Client: This site on the expansin-like CBD domain of Arabidopsis thaliana Expansin-A21 mixes strand backbone that needs hydrogen bonds with greasy, polar and charged side chains. How does a 94-residue minibinder satisfy them all?

The target: NILTILPYNVGGAGDIIAVSAKGSKTAWVVMSRYWGQNWTTNVNLTGQSVSLRVTTSDGITKDFTDVMPASWGFGQTFDG

The starting binder: GSSLYFFVVGMEVERGRYHVILAPRKDRLYIFLYKNRGRKPTLVVEVDLENKRATILRRRGSKASKEQLEVIAEALRRKGYSEEIVEAVLERIR

Backbone model:
Amino acid sequence: NILTILPYNVGGAGDIIAVSAKGSKTAWVVMSRYWGQNWTTNVNLTGQSVSLRVTTSDGITKDFTDVMPASWGFGQTFDG
Amino acid sequence: GSSLYFFVVGMEVERGRYHVILAPRKDRLYIFLYKNRGRKPTLVVEVDLENKRATILRRRGSKASKEQLEVIAEALRRKGYSEEIVEAVLERIR
């Protein structure tokens, strides 16, 4: 019931300082940073498509709309 | 284009001060090693699963310690990666 997301940039720089998630049936929820760059929420997003909003240390915020389809599962990686 | 990926974490392996997350994507596996709950990984390895070749994308500090080698090997084996993959990674970071 807990969603933990690890965003990573294999070719780039820049620190992620905030992540928010939105299910297809929810409002935006601010995720908590757990370990390193692991971002977590206990809001139930199972079975919903998920959009992610990422703020980097340069202050820029980008939205990744429905980057996770409703069929998402643990252990999967999605392209931003 | 975008180089940002989102891995939905299902398992991490912890040993002592180290945490390992394995993030597979297509024909690549990304290995993230964190020390002392740090913000950034101490080591990031990209593994070409088809050619069984490891590349270090990030390393802070010197060669991998015995503890780092052990936790990474444990993580790879728990996820069912072949011994050939394990050795390719360990030889690269050793």

Consultant: Structures and outcomes here are computed by a prediction model, with nothing measured in a lab. Each mutant is compared with the parent sequence, the best design so far.

Client: Binder Ser3 hydrogen-bonds to target Asn9, and binder Tyr30 rests against target Tyr8 and Val10. Does binding survive S3P/Y30H intact?

Consultant: Yes, and it is predicted to improve, so both substitutions stay. Histidine keeps both contacts, while proline only grazes the target. The contacts don't explain the gain.

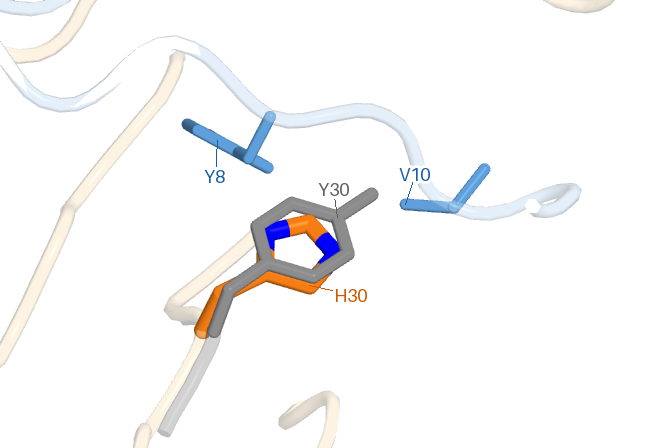
Y30H beside target Tyr8 and Val10, with the old side chain gray, the new orange and target residues blue. These views use one predicted model apiece and draw its polar contacts as dashes; the text follows the consensus of the predictions, so the two can differ.

Client: Binder Ala23 touches target Tyr8, while binder Arg25 touches target Thr77 and salt-bridges Asp79. Does A23L/R25L lose or gain affinity?

Consultant: It loses much predicted affinity. Binder Leu23 still meets target Tyr8, but the salt bridge disappears. Lost charge pairing or added bulk could be responsible.

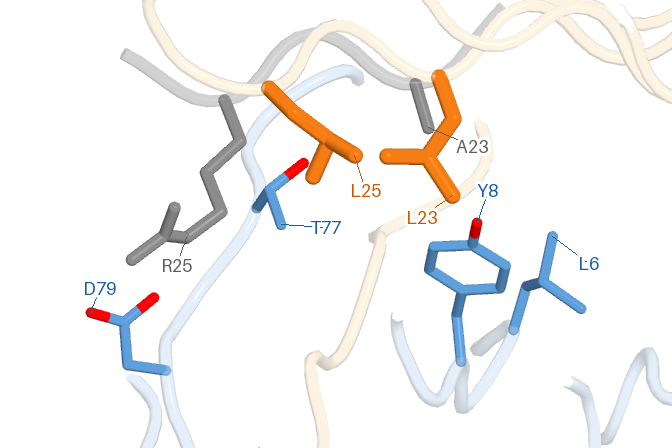
A23L/R25L near target Tyr8, Thr77 and Asp79.

Client: Binder Val8 sits among target Met68, Trp72, Phe74 and Phe78. Binder His19 touches target Trp35, and the binder's helical Gln68 has no steady contact. How would you classify V8P/H19A/Q68E?

Consultant: Predicted binding is sharply decreased. Proline lacks an amide hydrogen, and the backbone bond to target Gln76 vanishes, a likely contributor.

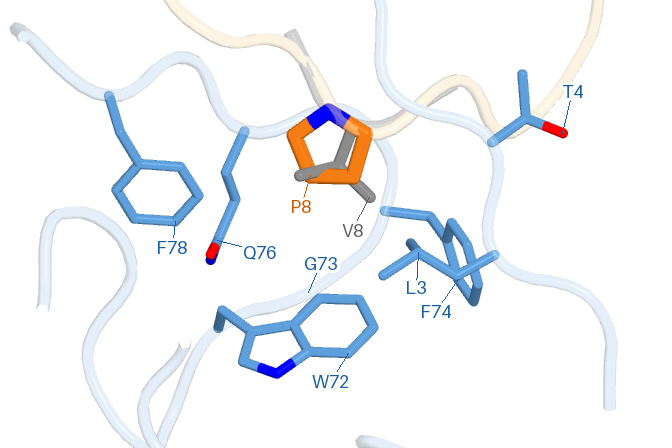
V8P among target Trp72, Phe74, Gln76 and Phe78.

Client: Binder Ser2 touches target Asn9, and binder Arg37 touches target Trp35. Does S2Y/R25H/R37L, also replacing the salt-bridging arginine, make a better or worse binder?

Consultant: Neither; it is predicted to stay comparable, and the parent sequence stands. Histidine hydrogen-bonds to target Thr77 and Asp79, perhaps compensating for the bridge.

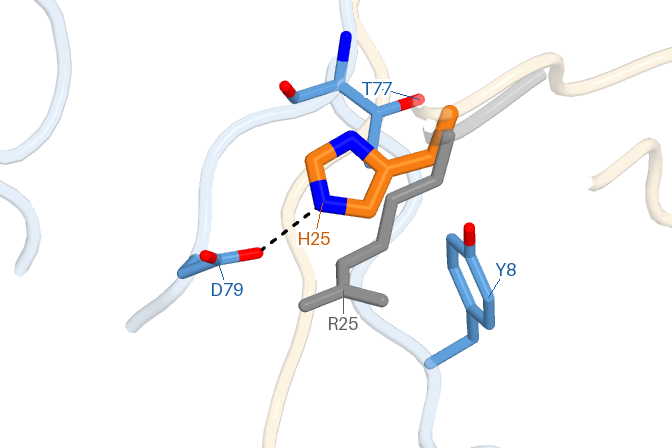
R25H near target Tyr8, Thr77 and Asp79.

Client: Binder Phe7 lies against target Leu6, Gly75 and Gln76. Binder Pro24's backbone bonds to target Thr77, and binder Arg39 is near target Arg33. Does binding survive F7H/P24N/R39E?

Consultant: Yes, modelled binding improves, and all three carry forward. Histidine hydrogen-bonds to target Thr77 and the Gln76 backbone, asparagine keeps proline's bond, and glutamate removes a like-charge pairing. Both added bonds and reduced repulsion may help.

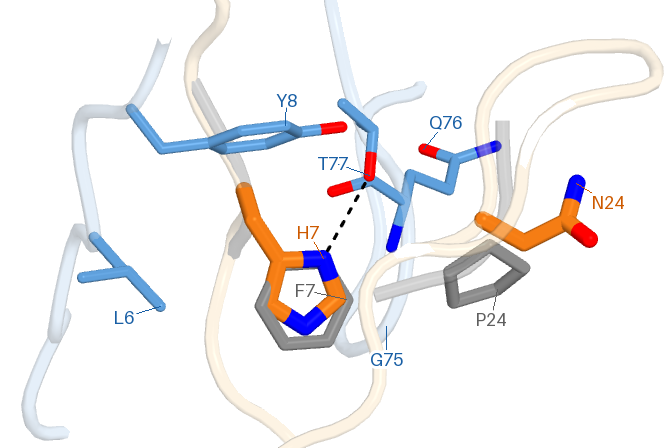
F7H/P24N near target Gly75, Gln76 and Thr77.

Client: V8A/E39R changes the valine in the hydrophobic cluster and the glutamate grazing target Arg33. Is affinity lost or gained?

Consultant: Probably lost, in the prediction. Of the cluster, alanine reaches only target Trp72, while arginine again faces a positive charge. Either could hurt.

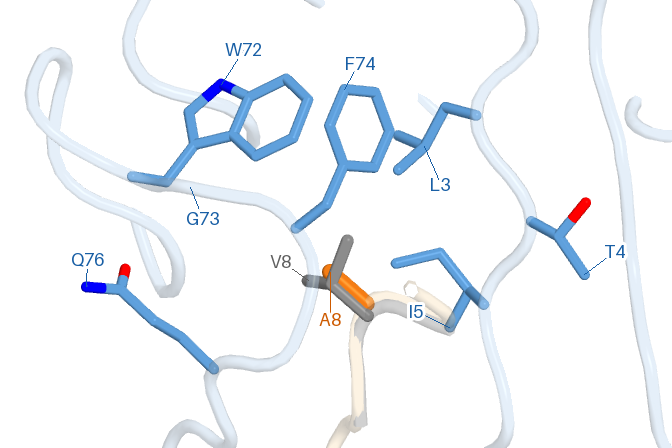
V8A near target Trp72, Phe74 and Gln76.

Client: Binder Leu4 contacts target Tyr8, Val54 and Phe64; binder Tyr5 contacts target Tyr8 and Asp79. Classify the effect of L4F/Y5R.

Consultant: Predicted binding is decreased. Phenylalanine reaches target Ile16 and Thr56, and arginine salt-bridges target Asp79, so the contacts offer no clear reason.

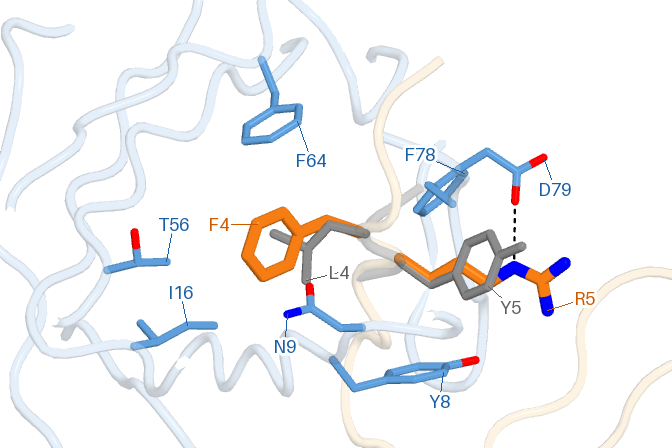
L4F/Y5R near target Tyr8, Ile16, Phe64 and Asp79.

Client: Y5R/V8A/R25S replaces that same tyrosine, the cluster's valine and the arginine paired with target Asp79. Better binder or worse?

Consultant: Far worse, as modelled. Binder Arg5 and Lys26 both pair with target Asp79, but alanine again loses most hydrophobic contacts. New salt bridges apparently cannot offset the combined losses.

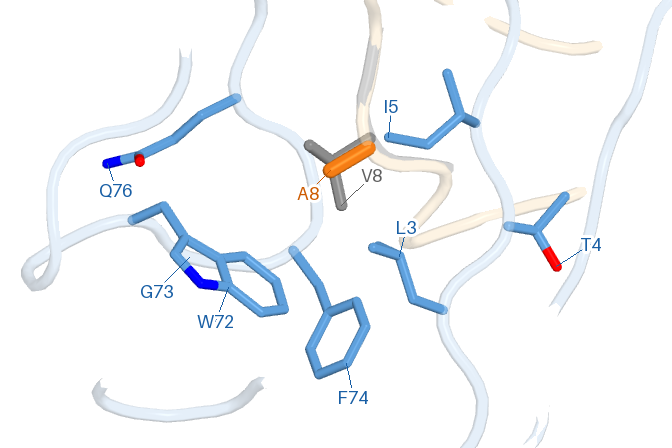
V8A beside target Ile5, Trp72 and Phe74.

Client: Binder Pro3's backbone bonds to target Asn9. Does binding survive P3T/Y5F/R37F, which also alters contacts with target Tyr8, Asp79 and Trp35?

Consultant: No, it is predicted to weaken. Both phenylalanines keep those partners, but threonine loses the bond. Proline's rigidity or tyrosine's hydroxyl may matter.

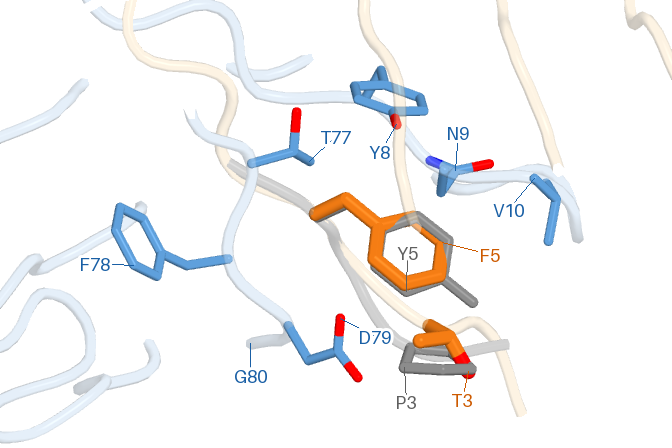
P3T/Y5F near target Tyr8, Asn9 and Asp79.

Client: Binder Ser2 grazes target Asn9, binder Val9 pairs backbones with target Thr4, and binder Ala23 meets target Tyr8. Does S2N/V9M/A23E lose or gain affinity?

Consultant: Predicted affinity falls steeply, and no reliable bound arrangement emerges. Position 23 may need to stay small, but there are no contacts to judge by.

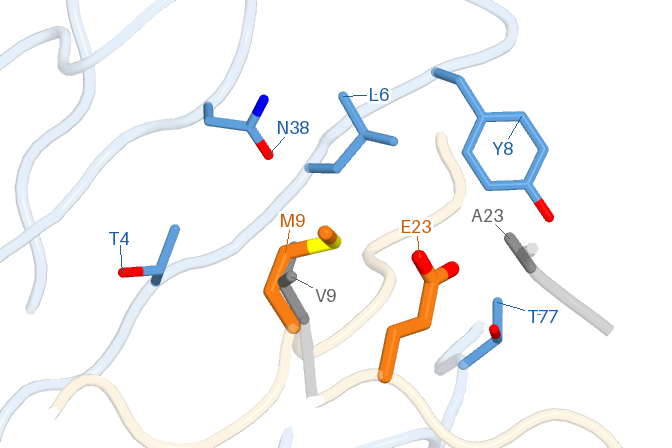
V9M/A23E with target Thr4, Leu6 and Tyr8.

Client: Classify V8E/R25Y/R37I, which replaces the cluster's valine and the arginines at target Asp79 and Trp35.

Consultant: Expected binding is greatly decreased, with no dependable placement. Burying a charge among hydrophobic residues is a plausible cause, though it isn't isolated.

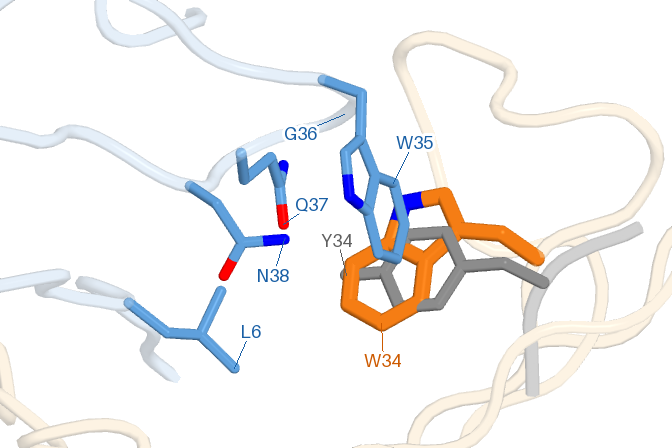
V8E with target Trp72, Phe74 and Gln76.

Client: Binder Asn24's backbone bonds to target Thr77, and binder Tyr34 leans on target Trp35 and Gly36. Is N24K/Y34W better or worse?

Consultant: Neither; predicted binding is comparable, so the parent sequence stays. Lysine keeps the backbone bond, and tryptophan adds target Leu6 without evident benefit.

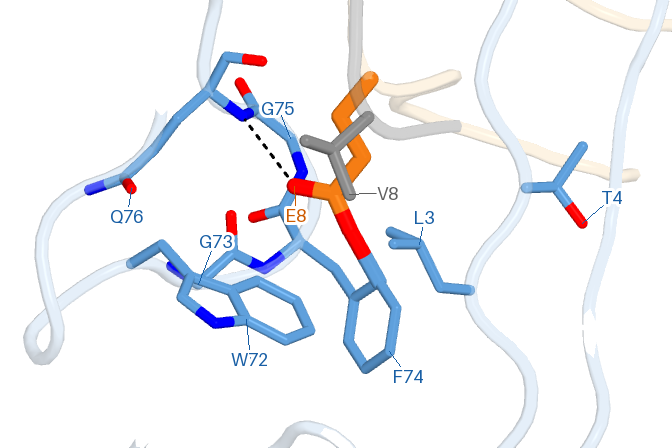
V8E with target Trp72, Phe74 and Gln76.

Client: Binder His7 hydrogen-bonds to target Gln76 and Thr77, binder Asn24 bonds to the latter, and binder Asn51 has no steady contact. Does binding survive H7S/N24R/N51K?

Consultant: No, it weakens greatly in the model. Serine keeps target Thr77 but loses Gly75 and Gln76, although arginine gains a backbone bond to that glycine. Position 7 may need a ring's bulk.

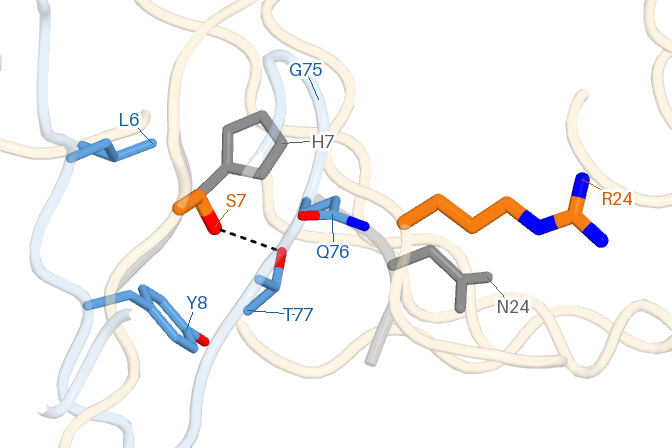
H7S/N24R near target Gly75, Gln76 and Thr77.

Client: Binder Glu12 touches target Trp35, binder His30 touches target Tyr8, and binder Arg60 has no lasting contact. Does E12V/H30R/R60K lose or gain affinity?

Consultant: It gains predicted affinity and becomes the parent sequence. Binder Arg30 keeps target Tyr8 and hydrogen-bonds to target Asn9, while valine offers target Trp35 a nonpolar neighbor. Either may contribute.

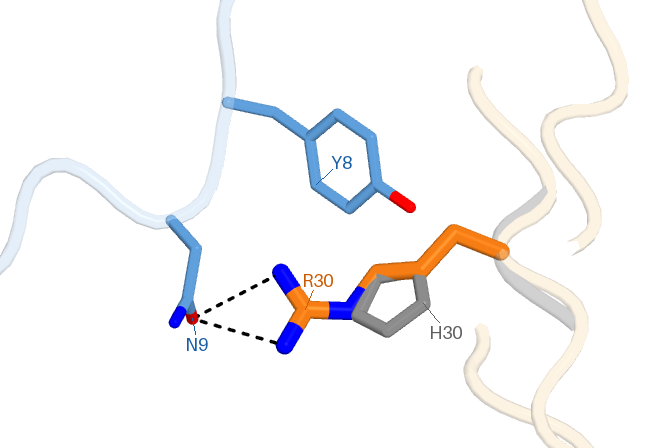
H30R beside target Tyr8 and Asn9.

Client: Binder Tyr5, Ala23 and Phe32 all contact target Tyr8, and the phenylalanine also covers target Leu6. Classify Y5N/A23Y/F32E.

Consultant: Computed binding is greatly decreased, and the binder has no trustworthy position. Removing two rings while enlarging alanine probably disrupts packing around target Tyr8.

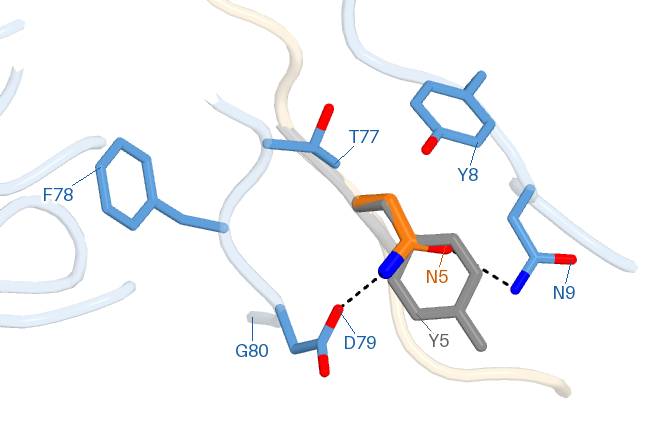
Y5N with target Tyr8, Asn9 and Asp79.

Client: Binder Gly10 brushes target Phe74 and Gly75, and binder Val12 meets target Trp35. Does G10A/V12F make a better or worse binder?

Consultant: Neither; the prediction is comparable, and the mutant isn't kept. Alanine contacts target Phe74 and phenylalanine adds target Tyr34 and Asn38, apparently to little effect.

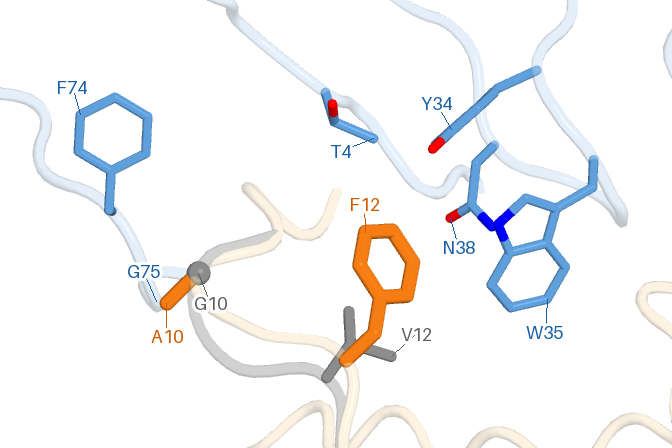
G10A/V12F near target Tyr34, Trp35, Asn38 and Phe74.

Client: Which design is best overall?

Consultant: The one carrying S3P/F7H/E12V/P24N/Y30R/R39E/R60K, predicted to bind far better than the start, with a confidently modelled interface.

Its sequence: GSPLYFHVVGMVVERGRYHVILANRKDRLRIFLYKNRGEKPTLVVEVDLENKRATILRRKGSKASKEQLEVIAEALRRKGYSEEIVEAVLERIR

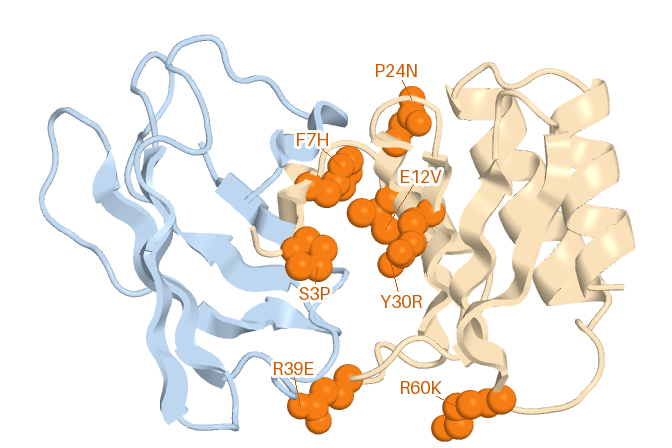
The final complex, with the target pale blue, the binder pale orange and side chains that differ from the start as orange spheres.

Client: What does this target want from a binder?

Consultant: The predictions favor a binder segment, residues 4 to 9, that pairs backbones with two target strands. Binder Leu4, Phe6 and Val8 supply hydrophobic packing, though Phe6 is never varied. Between them, tyrosine suits position 5 and a hydrogen-bonding ring suits position 7.

Around target Tyr8, they favor the binder's small Ala23, aromatic Phe32 and long, polar Arg30. Binder position 25 appears to need a polar partner for target Asp79, while binder Glu39 and Lys40 end up salt-bridging target Arg33 and Asp15, respectively.

They disfavor proline, alanine or glutamate at binder position 8, serine at 7, bulk at 23 and replacing Tyr5. Because the substitutions come in groups, each preference remains an inference.